The target is an FAD-binding domain protein, an oxidoreductase from Leptospira.

Target sequence: MTKFSKRAEIKNICKKNGSVIITFVSKNGPLNFLGGQYIILNSGLKTKDGKEIKRAYSIFSSDAQQEEFQICIQPVKGGIISNHIPNLAIGSELEFSGPWGKFFENPNWPKKGKFF

Starting minibinder sequence: DIEEILKRLIQIMYQIQYLVRRREEDGEDDDEIDDRLIGLAKLFDKVNEKLFPKFRDADDFEEFAKLLEEIMEKQ

Folding the sequences together gives this model.
Amino acid sequence: MTKFSKRAEIKNICKKNGSVIITFVSKNGPLNFLGGQYIILNSGLKTKDGKEIKRAYSIFSSDAQQEEFQICIQPVKGGIISNHIPNLAIGSELEFSGPWGKFFENPNWPKKGKFF
Amino acid sequence: DIEEILKRLIQIMYQIQYLVRRREEDGEDDDEIDDRLIGLAKLFDKVNEKLFPKFRDADDFEEFAKLLEEIMEKQ
């Protein structure tokens, strides 16, 4: 069982281009993330069979500072997390684990300007 | 196929890392890089949704993290 011991407070919720950008403040001190790593966020909700509803989100904010981080939630019709978290009040706290994703050198990684 | 979805997530993660570093090097607001980063973070969420039914509880997400890390190490 993964233990989620870290907490983050919602500092800002911003809608841009149909996406929801959430800025979190880490409550456990500096997170020590690299851009592109991800967190696993506990929504605080459970499925009908009692399983905790968690989701991985990449961190795309600056890693030159370690007190705050941003994730992007894509709203989907009928989405449990995407219809819950963006409607939480500023100052709400959520549990999470991370950062996850230990980067290794990859010789096949794209050159400057290569996109999906 | 779970492995292919995880490989796609990893590619998105490395592209975000590259752009975050480039944005820090430029030292200025760059709306194009910012929009690109938001698009990649959005894509990460969208691709990860395909895995959501398979990785829903704490034990499942520990397995998700281990599998993703194993693929990242293989190169």
């Amino acid at each position: 069982m993964t233990k989620f011991s870290k907490r983050a407070e919602i500092k800002n919720i911003c809608k841009k281009n149909g996406s929801v950008i959430i800025t979190f403040v880490s409550k456990n001190g500096p997170l020590n993330f690299l851009g592109g790593q991800y967190i696993i966020l506990n929504s605080g909700l459970k499925t009908k069979d009692g399983k905790e509803i968690k989701r991985a989100y990449s961190i795309f904010s600056s890693d030159a500072q370690q007190e705050e981080f941003q994730i992007c939630i894509q709203p989907v019709k009928g989405g449990i997390i995407s219809n819950h978290i963006p409607n939480l009040a500023i100052g709400s706290e959520l549990e999470f684990s991370g950062p996850w994703g230990k980067f290794f050198e990859n010789p096949n990684w794209p050159k400057k300007g290569k996109f999906f | 196929d779970i492995e292919e979805i995880l490989k796609r997530l990893i590619q998105i993660m490395y592209q975000i890392q590259y752009l975050v570093r480039r944005r820090e090097e430029d030292g200025e607001d760059d709306d194009e890089i910012d929009d690109r980063l938001i698009g990649l973070a959005k894509l990460f969420d969208k691709v990860n949704e395909k895995l959501f039914p398979k990785f829903r509880d704490a034990d499942d997400f520990e397995e998700f993290a281990k599998l993703l890390e194993e693929i990242m190490e293989k190169q």

All structures and binding changes described here are computed predictions, not measurements.

The predicted effect of Gln17Phe, Ala41Arg and Glu69Asp on binding is strongly negative. In the parent, here the starting design, Gln17 rests on target Phe103, Ala41 lies against target Phe60, and Glu69 only grazes the target. The variant cannot be placed on the target with confidence. A long, charged arginine may not fit where a methyl group meets an aromatic ring, but any of the three substitutions could be responsible.

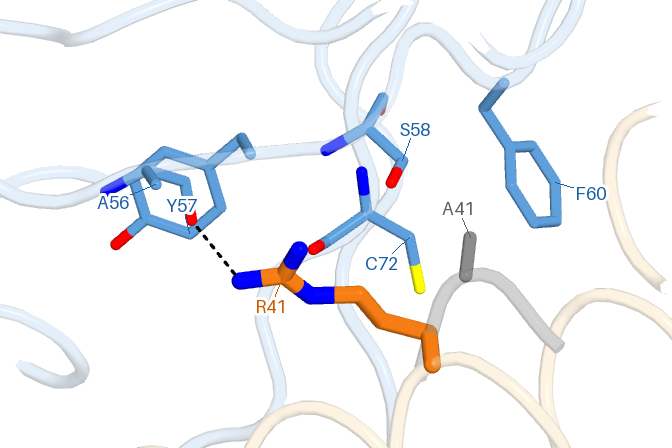
Ala41Arg beside target Ser58, Phe60 and Cys72, with the old side chain in gray, the new one in orange and target residues in blue. The close-ups each come from a single predicted structure, whose polar contacts are dashed; the text counts only contacts that most of the models share.

With Leu37Trp, Lys42Met and Gln75Arg, modeled target engagement falls far below the parent's. Binder Leu37 originally packs against target Phe60, Lys42 hydrogen-bonds to target Gln74 and the backbone of target Asn17, and Gln75 is peripheral. Again no reliable binding mode emerges. Methionine cannot replace the lysine's hydrogen bonds and tryptophan needs more room than leucine, so either might contribute.

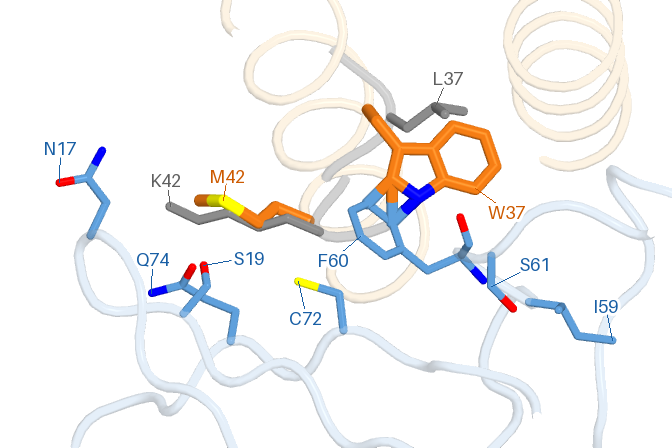
Lys42Met and Leu37Trp near target Asn17, Phe60 and Gln74.

When Gln11Glu and Arg23Glu are modeled in the binder's first helix, the complex is destabilized. Gln11 lies against target Trp109 and Phe116, whereas the glutamate only brushes Trp109 and Phe115. Arg23 donates a hydrogen bond to the backbone of target Phe60, and its replacement has no lasting contact. A carboxylate is probably a poor partner for both an aromatic surface and a backbone carbonyl.

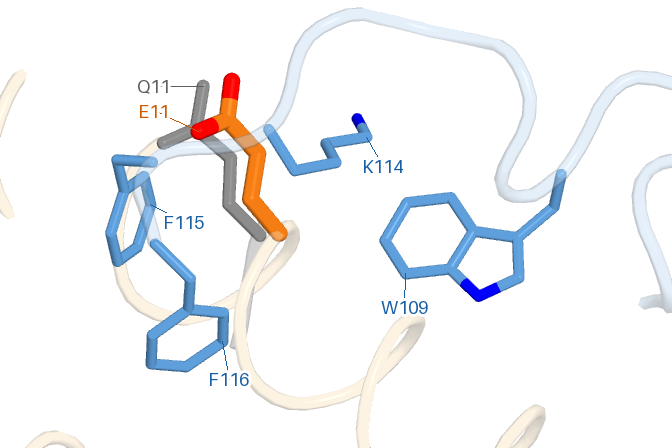
Gln11Glu beside target Trp109, Phe115 and Phe116.

The variant carrying Gln17Met, Asn48Tyr and Phe55Leu shows reduced predicted binding. Met17 leaves target Phe103 for Gly35 and Phe104. In the binder's second helix, Tyr48 packs against target Arg55 and Ala56 but gives up the asparagine's hydrogen bond to the Ala56 backbone, while Leu55 loses an already faint contact. The whole binder shifts on the target, which makes the loss hard to assign.

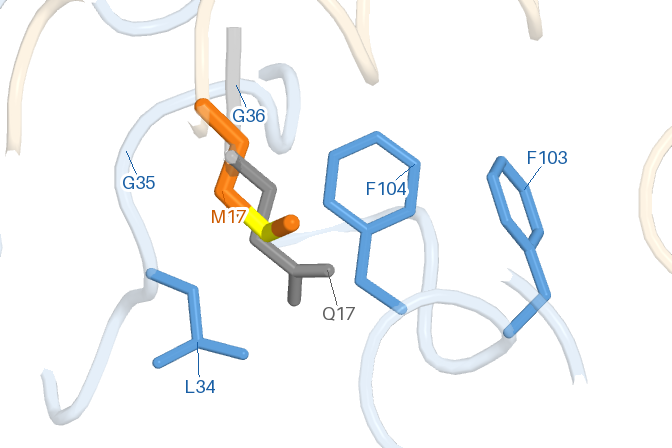
Gln17Met near target Gly35, Phe103 and Phe104.

If Ala65Val is engineered into the third helix, the target is expected to find the binder a tighter partner. The alanine touches target Trp100, and the valine reaches target Tyr38 as well. Its extra methyl groups appear to fill spare room by these rings. Elsewhere, binder Arg21 gains a salt bridge to target Asp63, and binder Arg56 meets target Thr47 and forms a backbone hydrogen bond with target Lys54. This variant becomes the parent.

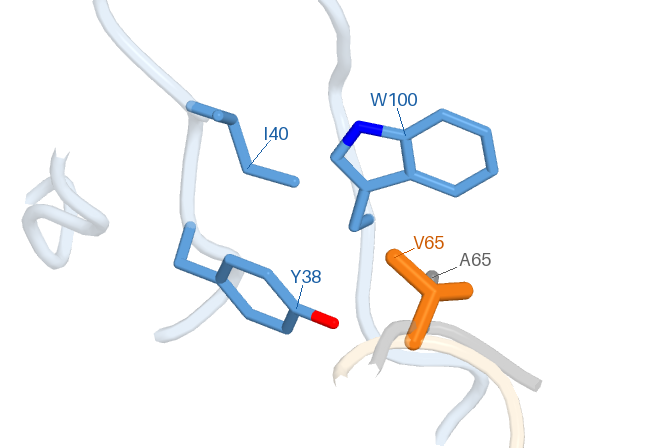
Ala65Val among target Tyr38, Ile40 and Trp100.

Together, Ile16Phe, Phe61Ile and Phe64Tyr have a large negative effect on predicted binding. Binder Ile16 sits against target Gly36 and Phe60; the phenylalanine keeps Phe60 but trades Gly36 for Ser58 and Ile59. In the third helix, Ile61 no longer reaches target Arg55, and Tyr64 exchanges target Tyr38 for Ile40. Binder Tyr14 also loses its hydrogen bond to the backbone of target Phe104. All three side chains remain largely hydrophobic, which suggests that shape matters here too.

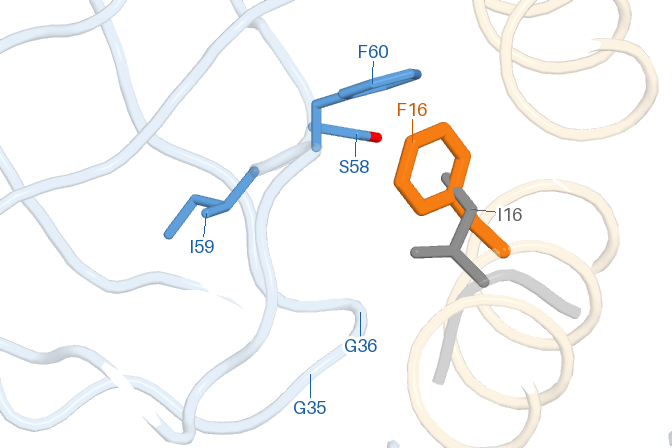
Ile16Phe beside target Gly36, Ser58, Ile59 and Phe60.

Predicted engagement of the target is sharply reduced by Phe44Ala and Gln75Ala. The ring of binder Phe44, in the second helix, covers target Tyr38, Ala56, Tyr57 and Ser58, and alanine holds on to none of them. The terminal Gln75 also loses a hydrogen bond to target Asn106. Removing so broad a packing surface is the likelier cause, although it is not tested alone.

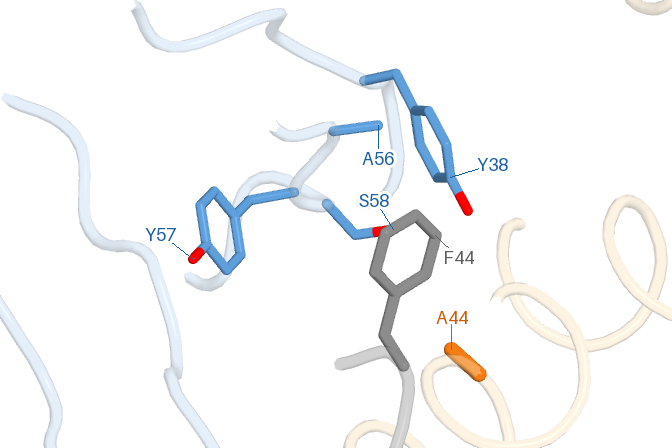
Phe44Ala with target Tyr38, Ala56, Tyr57 and Ser58.

Modeling Ile16Leu with Glu73Arg greatly destabilizes the complex. Binder Arg73 lies against target Phe104 just as the glutamate does, but Leu16 only skims target Gly36 and Ser58 and no longer packs against Phe60. Leucine is the same size as isoleucine but branches farther from the backbone. Together with the Ile16Phe variant, this suggests a site fitted to isoleucine, though the charge reversal at position 73 may also count.

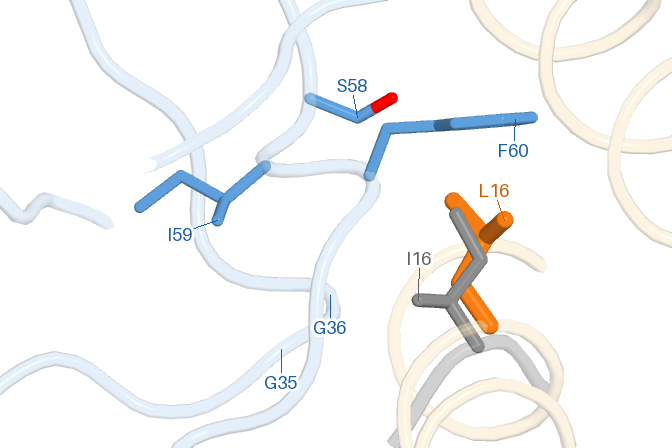
Ile16Leu beside target Gly36, Ser58 and Phe60.

The Asp35Asn variant shows essentially unchanged binding in the model. Binder Asp35, in the second helix, forms a salt bridge with target Lys16, which the neutral amide barely reaches. The ion pair seems to contribute little, as is common when water competes for both charges. The parent keeps its aspartate.

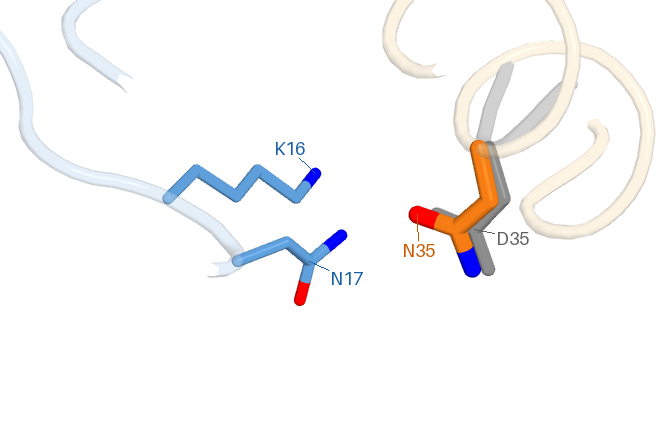
Asp35Asn near target Lys16 and Asn17.

Given Gln17Arg and Asp45Asn, the binder is predicted to be a tighter partner for the target. Arg17 keeps the glutamine's contact with target Phe103, adds target Leu34 and forms a salt bridge with target Asp63, while binder Arg21 loses its own bridge to that residue. Asn45 gives up the aspartate's salt bridge and hydrogen bond to target Arg55, yet still packs against target Tyr57 and bonds to the Gln74 backbone. Arginine plausibly suits this spot by offering both a nonpolar stem and a charged tip, but the credit cannot be divided. Both substitutions are carried forward.

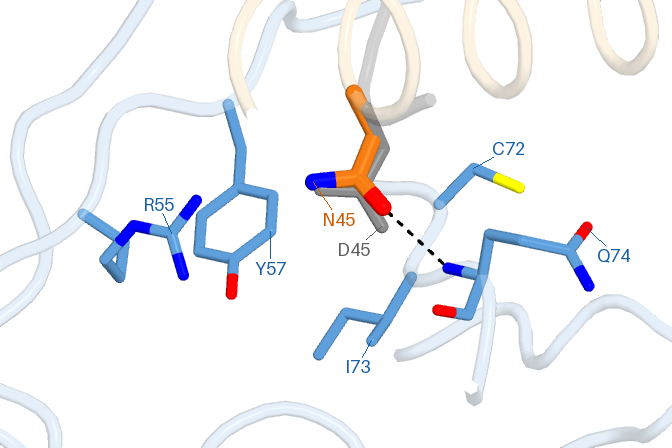
Asp45Asn among target Arg55, Tyr57 and Gln74.

The computed effect of Tyr14Asn and Phe52Trp on binding is negative. Binder Tyr14, in the first helix, packs against target Phe103, Phe104 and Trp109 and hydrogen-bonds to the Phe104 backbone. Asparagine makes only glancing contact with this region and is probably too short to span it. In the binder's loop, Trp52 rests on target Arg55 as the phenylalanine does, although the salt bridge from binder Glu49 to that arginine disappears.

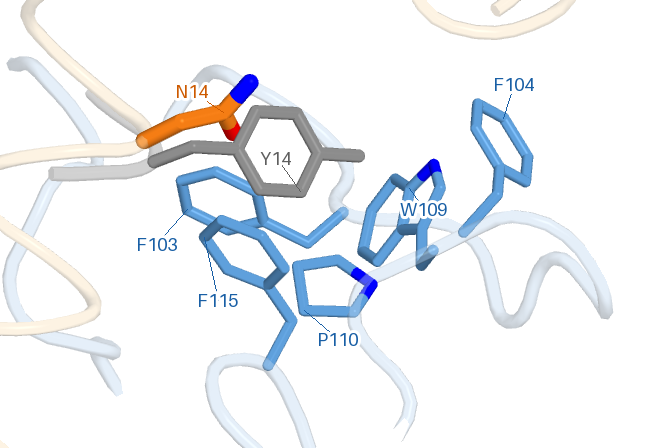
Tyr14Asn near target Phe103, Phe104 and Trp109.

Relative to the parent, Arg36Gln, Lys42Leu and Arg56Asp give much poorer predicted engagement. Gln36 loses the arginine's contact with target Phe115, and Asp56 loses both the packing against target Thr47 and the backbone bond to target Lys54. Leu42 packs against target Cys72, Ile73 and Gln74 but cannot keep the lysine's hydrogen bond to Gln74. An acid at position 56 might be expected to suit the nearby target lysines, yet it makes no steady contact.

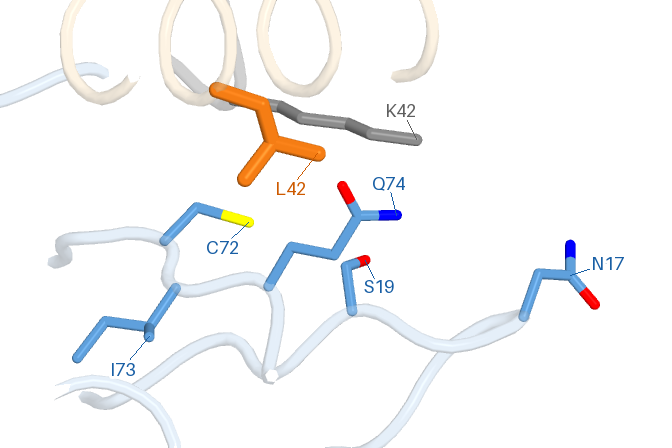
Lys42Leu beside target Cys72, Ile73 and Gln74.

When Glu62Thr is modeled, the complex becomes less stable. In the parent this third-helix glutamate has no persistent target contact, and threonine merely grazes target Lys3. Binder Arg56 slips off target Thr47, but that also happens with the neutral Asp35Asn. The contacts do not explain this result.

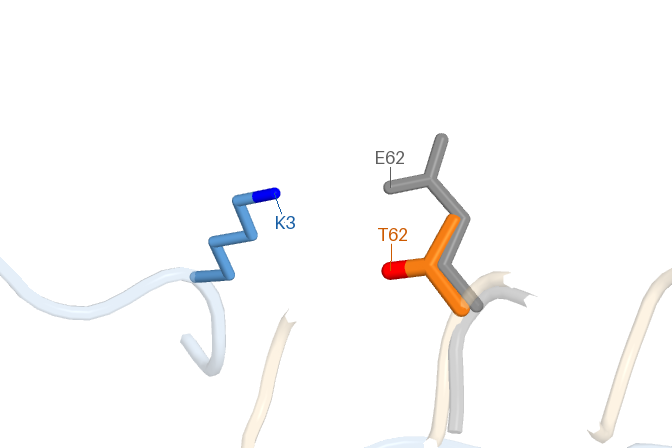
Glu62Thr near target Lys3.

The variant combining Tyr14Lys, Glu24Gln and Ile38Leu shows improved predicted binding. Binder Glu24 hydrogen-bonds to target Ser62 but lies close to the like charge of target Asp63. Glutamine removes that repulsion, keeps the Ser62 bond, bonds to the side chain and backbone of Asp63, and touches target Ala64. Leu38 retains the isoleucine's contacts with target Lys16, Ile21 and Phe60 and adds Cys72. Lys14 forfeits the tyrosine's hydrogen bond and its contact with target Phe103 but, unlike asparagine, still lies along Phe104 and Trp109. The relief of repulsion is an attractive explanation, though no substitution is isolated. All three pass into the new parent.

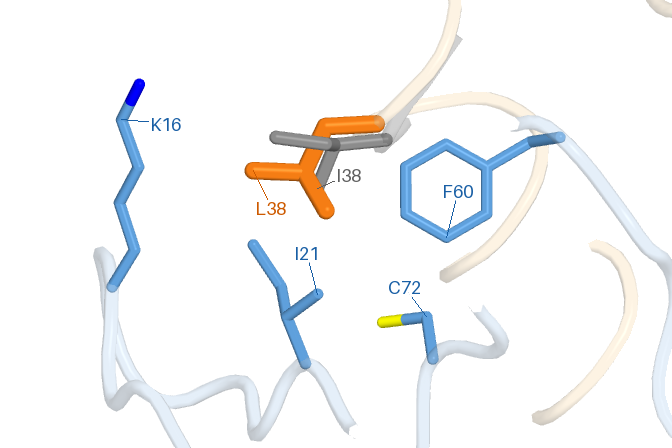
Ile38Leu among target Lys16, Ile21, Phe60 and Cys72.

With Lys42Leu, Arg56Ser and Phe61Met built in, the target is expected to find the binder a looser partner. Leu42 moves from target Gln74 to Ser19 and Cys72. Ser56 keeps the backbone bond to target Lys54 but lacks the arginine's reach to target Thr47 and Ile53. Binder Phe61 spans target Ile40, Lys54, Arg55 and Ala56, whereas methionine holds only Ile40 and Ala56.

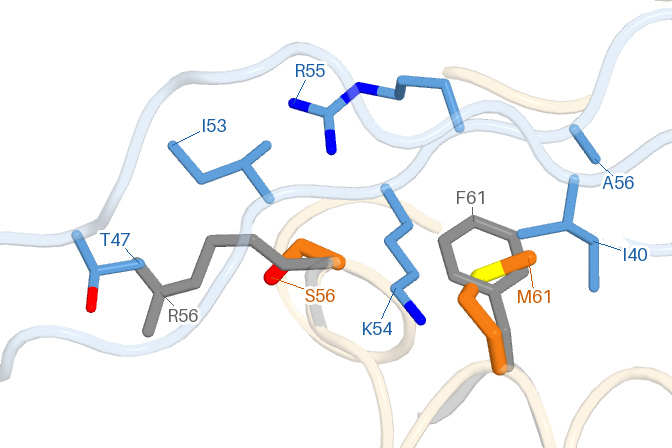
Phe61Met and Arg56Ser near target Ile40, Thr47, Ile53 and Lys54.

The predicted effect of Lys42Leu and Phe61Met, with binder Arg56 left intact, is also negative, so the serine is not needed for a loss. Leu42 again turns to target Ser19 and Cys72, and Met61 now touches only target Ile40 and Lys54. A flexible chain seems to cover this strand less well than a flat ring. In every variant with Leu42, moreover, binder Asn45 switches its hydrogen bond from the backbone of target Gln74 to that of Cys72. Either change could carry the cost.

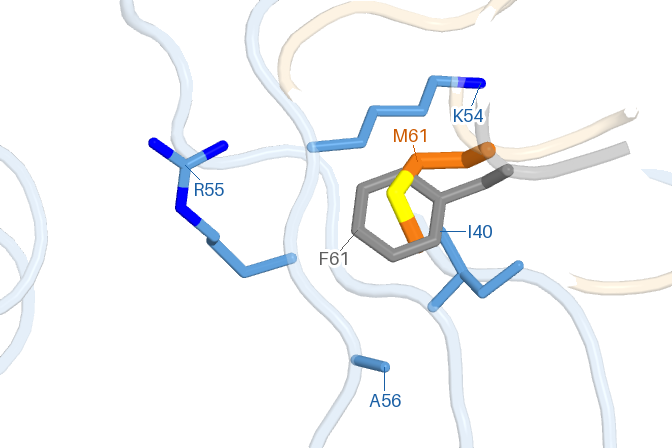
Phe61Met with target Ile40, Lys54, Arg55 and Ala56.

Modeled engagement drops below the parent's with the loop substitutions Phe52Tyr and Asp57His. Tyr52 stays on target Arg55 but loses the phenylalanine's contact with target Ile81. His57 still touches target Lys51, adds Thr47 and bonds to the backbone of target Glu52, but the aspartate's salt bridge to Lys51 is gone. The new contacts apparently fail to repay those lost.

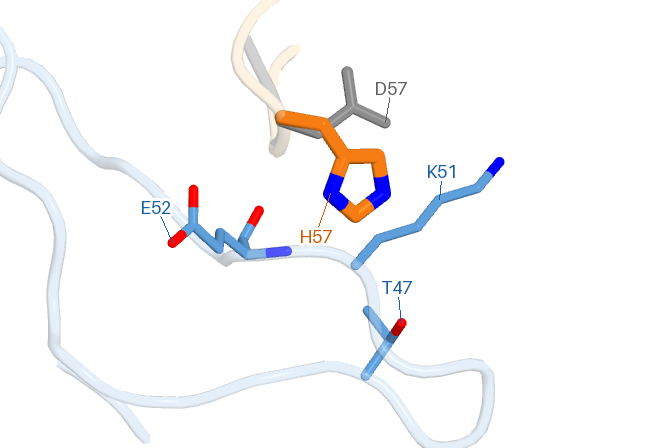
Asp57His near target Thr47, Lys51 and Glu52.

Modeling Met72Glu destabilizes the complex. Near the end of the binder's third helix, methionine packs against target Phe103 and Trp109. Glutamate leaves both rings, touching target Gly101 and hydrogen-bonding to the backbone of target Lys102. This lone substitution suggests that a polar bond is a poor exchange for nonpolar contact with the aromatic patch.

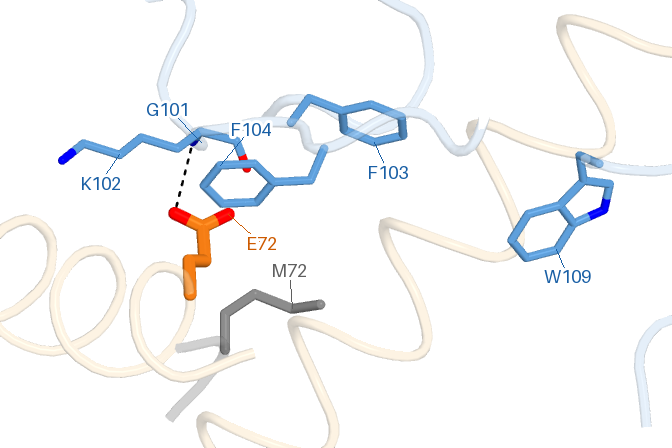
Met72Glu among target Gly101, Lys102, Phe103 and Trp109.

The best design overall carries Tyr14Lys, Gln17Arg, Glu24Gln, Ile38Leu, Asp45Asn and Ala65Val. It is predicted to bind far better than the starting design, and its interface is modeled with confidence.

Final minibinder sequence: DIEEILKRLIQIMKQIRYLVRRRQEDGEDDDEIDDRLLGLAKLFNKVNEKLFPKFRDADDFEEFVKLLEEIMEKQ

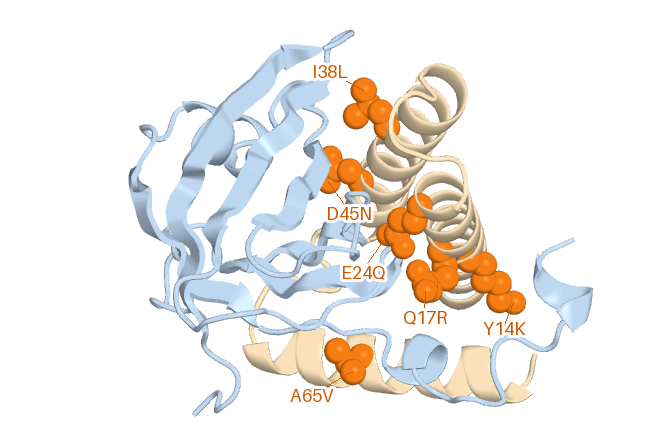
The whole final complex, with the target in pale blue, the binder in pale orange and side chains that differ from the start as orange spheres.

For this target, the predictions favor closely fitted nonpolar side chains at the heart of the interface. Binder Phe44, Phe61 and Phe64 cover the strand surface around target Ala56, while Ile16, Leu38 and Ala41 surround target Phe60. Valine is preferred to alanine at position 65, by target Trp100. The aromatic patch of target Phe103, Phe104 and Trp109 is best met by long side chains with nonpolar surface, such as Met13, Met72 and the stem of Lys14.

Around this core, the favored polar arrangement is Arg17 and a neutral Gln24 facing target Asp63, with Lys42 and Asn45 beside target Gln74. In the loop, Phe52, Arg56 and Asp57 are worth retaining against target Ile81, Thr47 and Lys51, respectively. Salt bridges are not all essential, since the one from position 35 can be lost at no evident predicted cost.

The predictions argue against placing acids on the aromatic patch or beside target Asp63, shrinking Phe44, reshaping Ile16 or Phe61, making position 42 hydrophobic, and replacing Glu62 with threonine. The preferences at positions 35, 62, 65 and 72 rest on single substitutions; the others are inferred from combined changes and modeled contacts, and are less certain.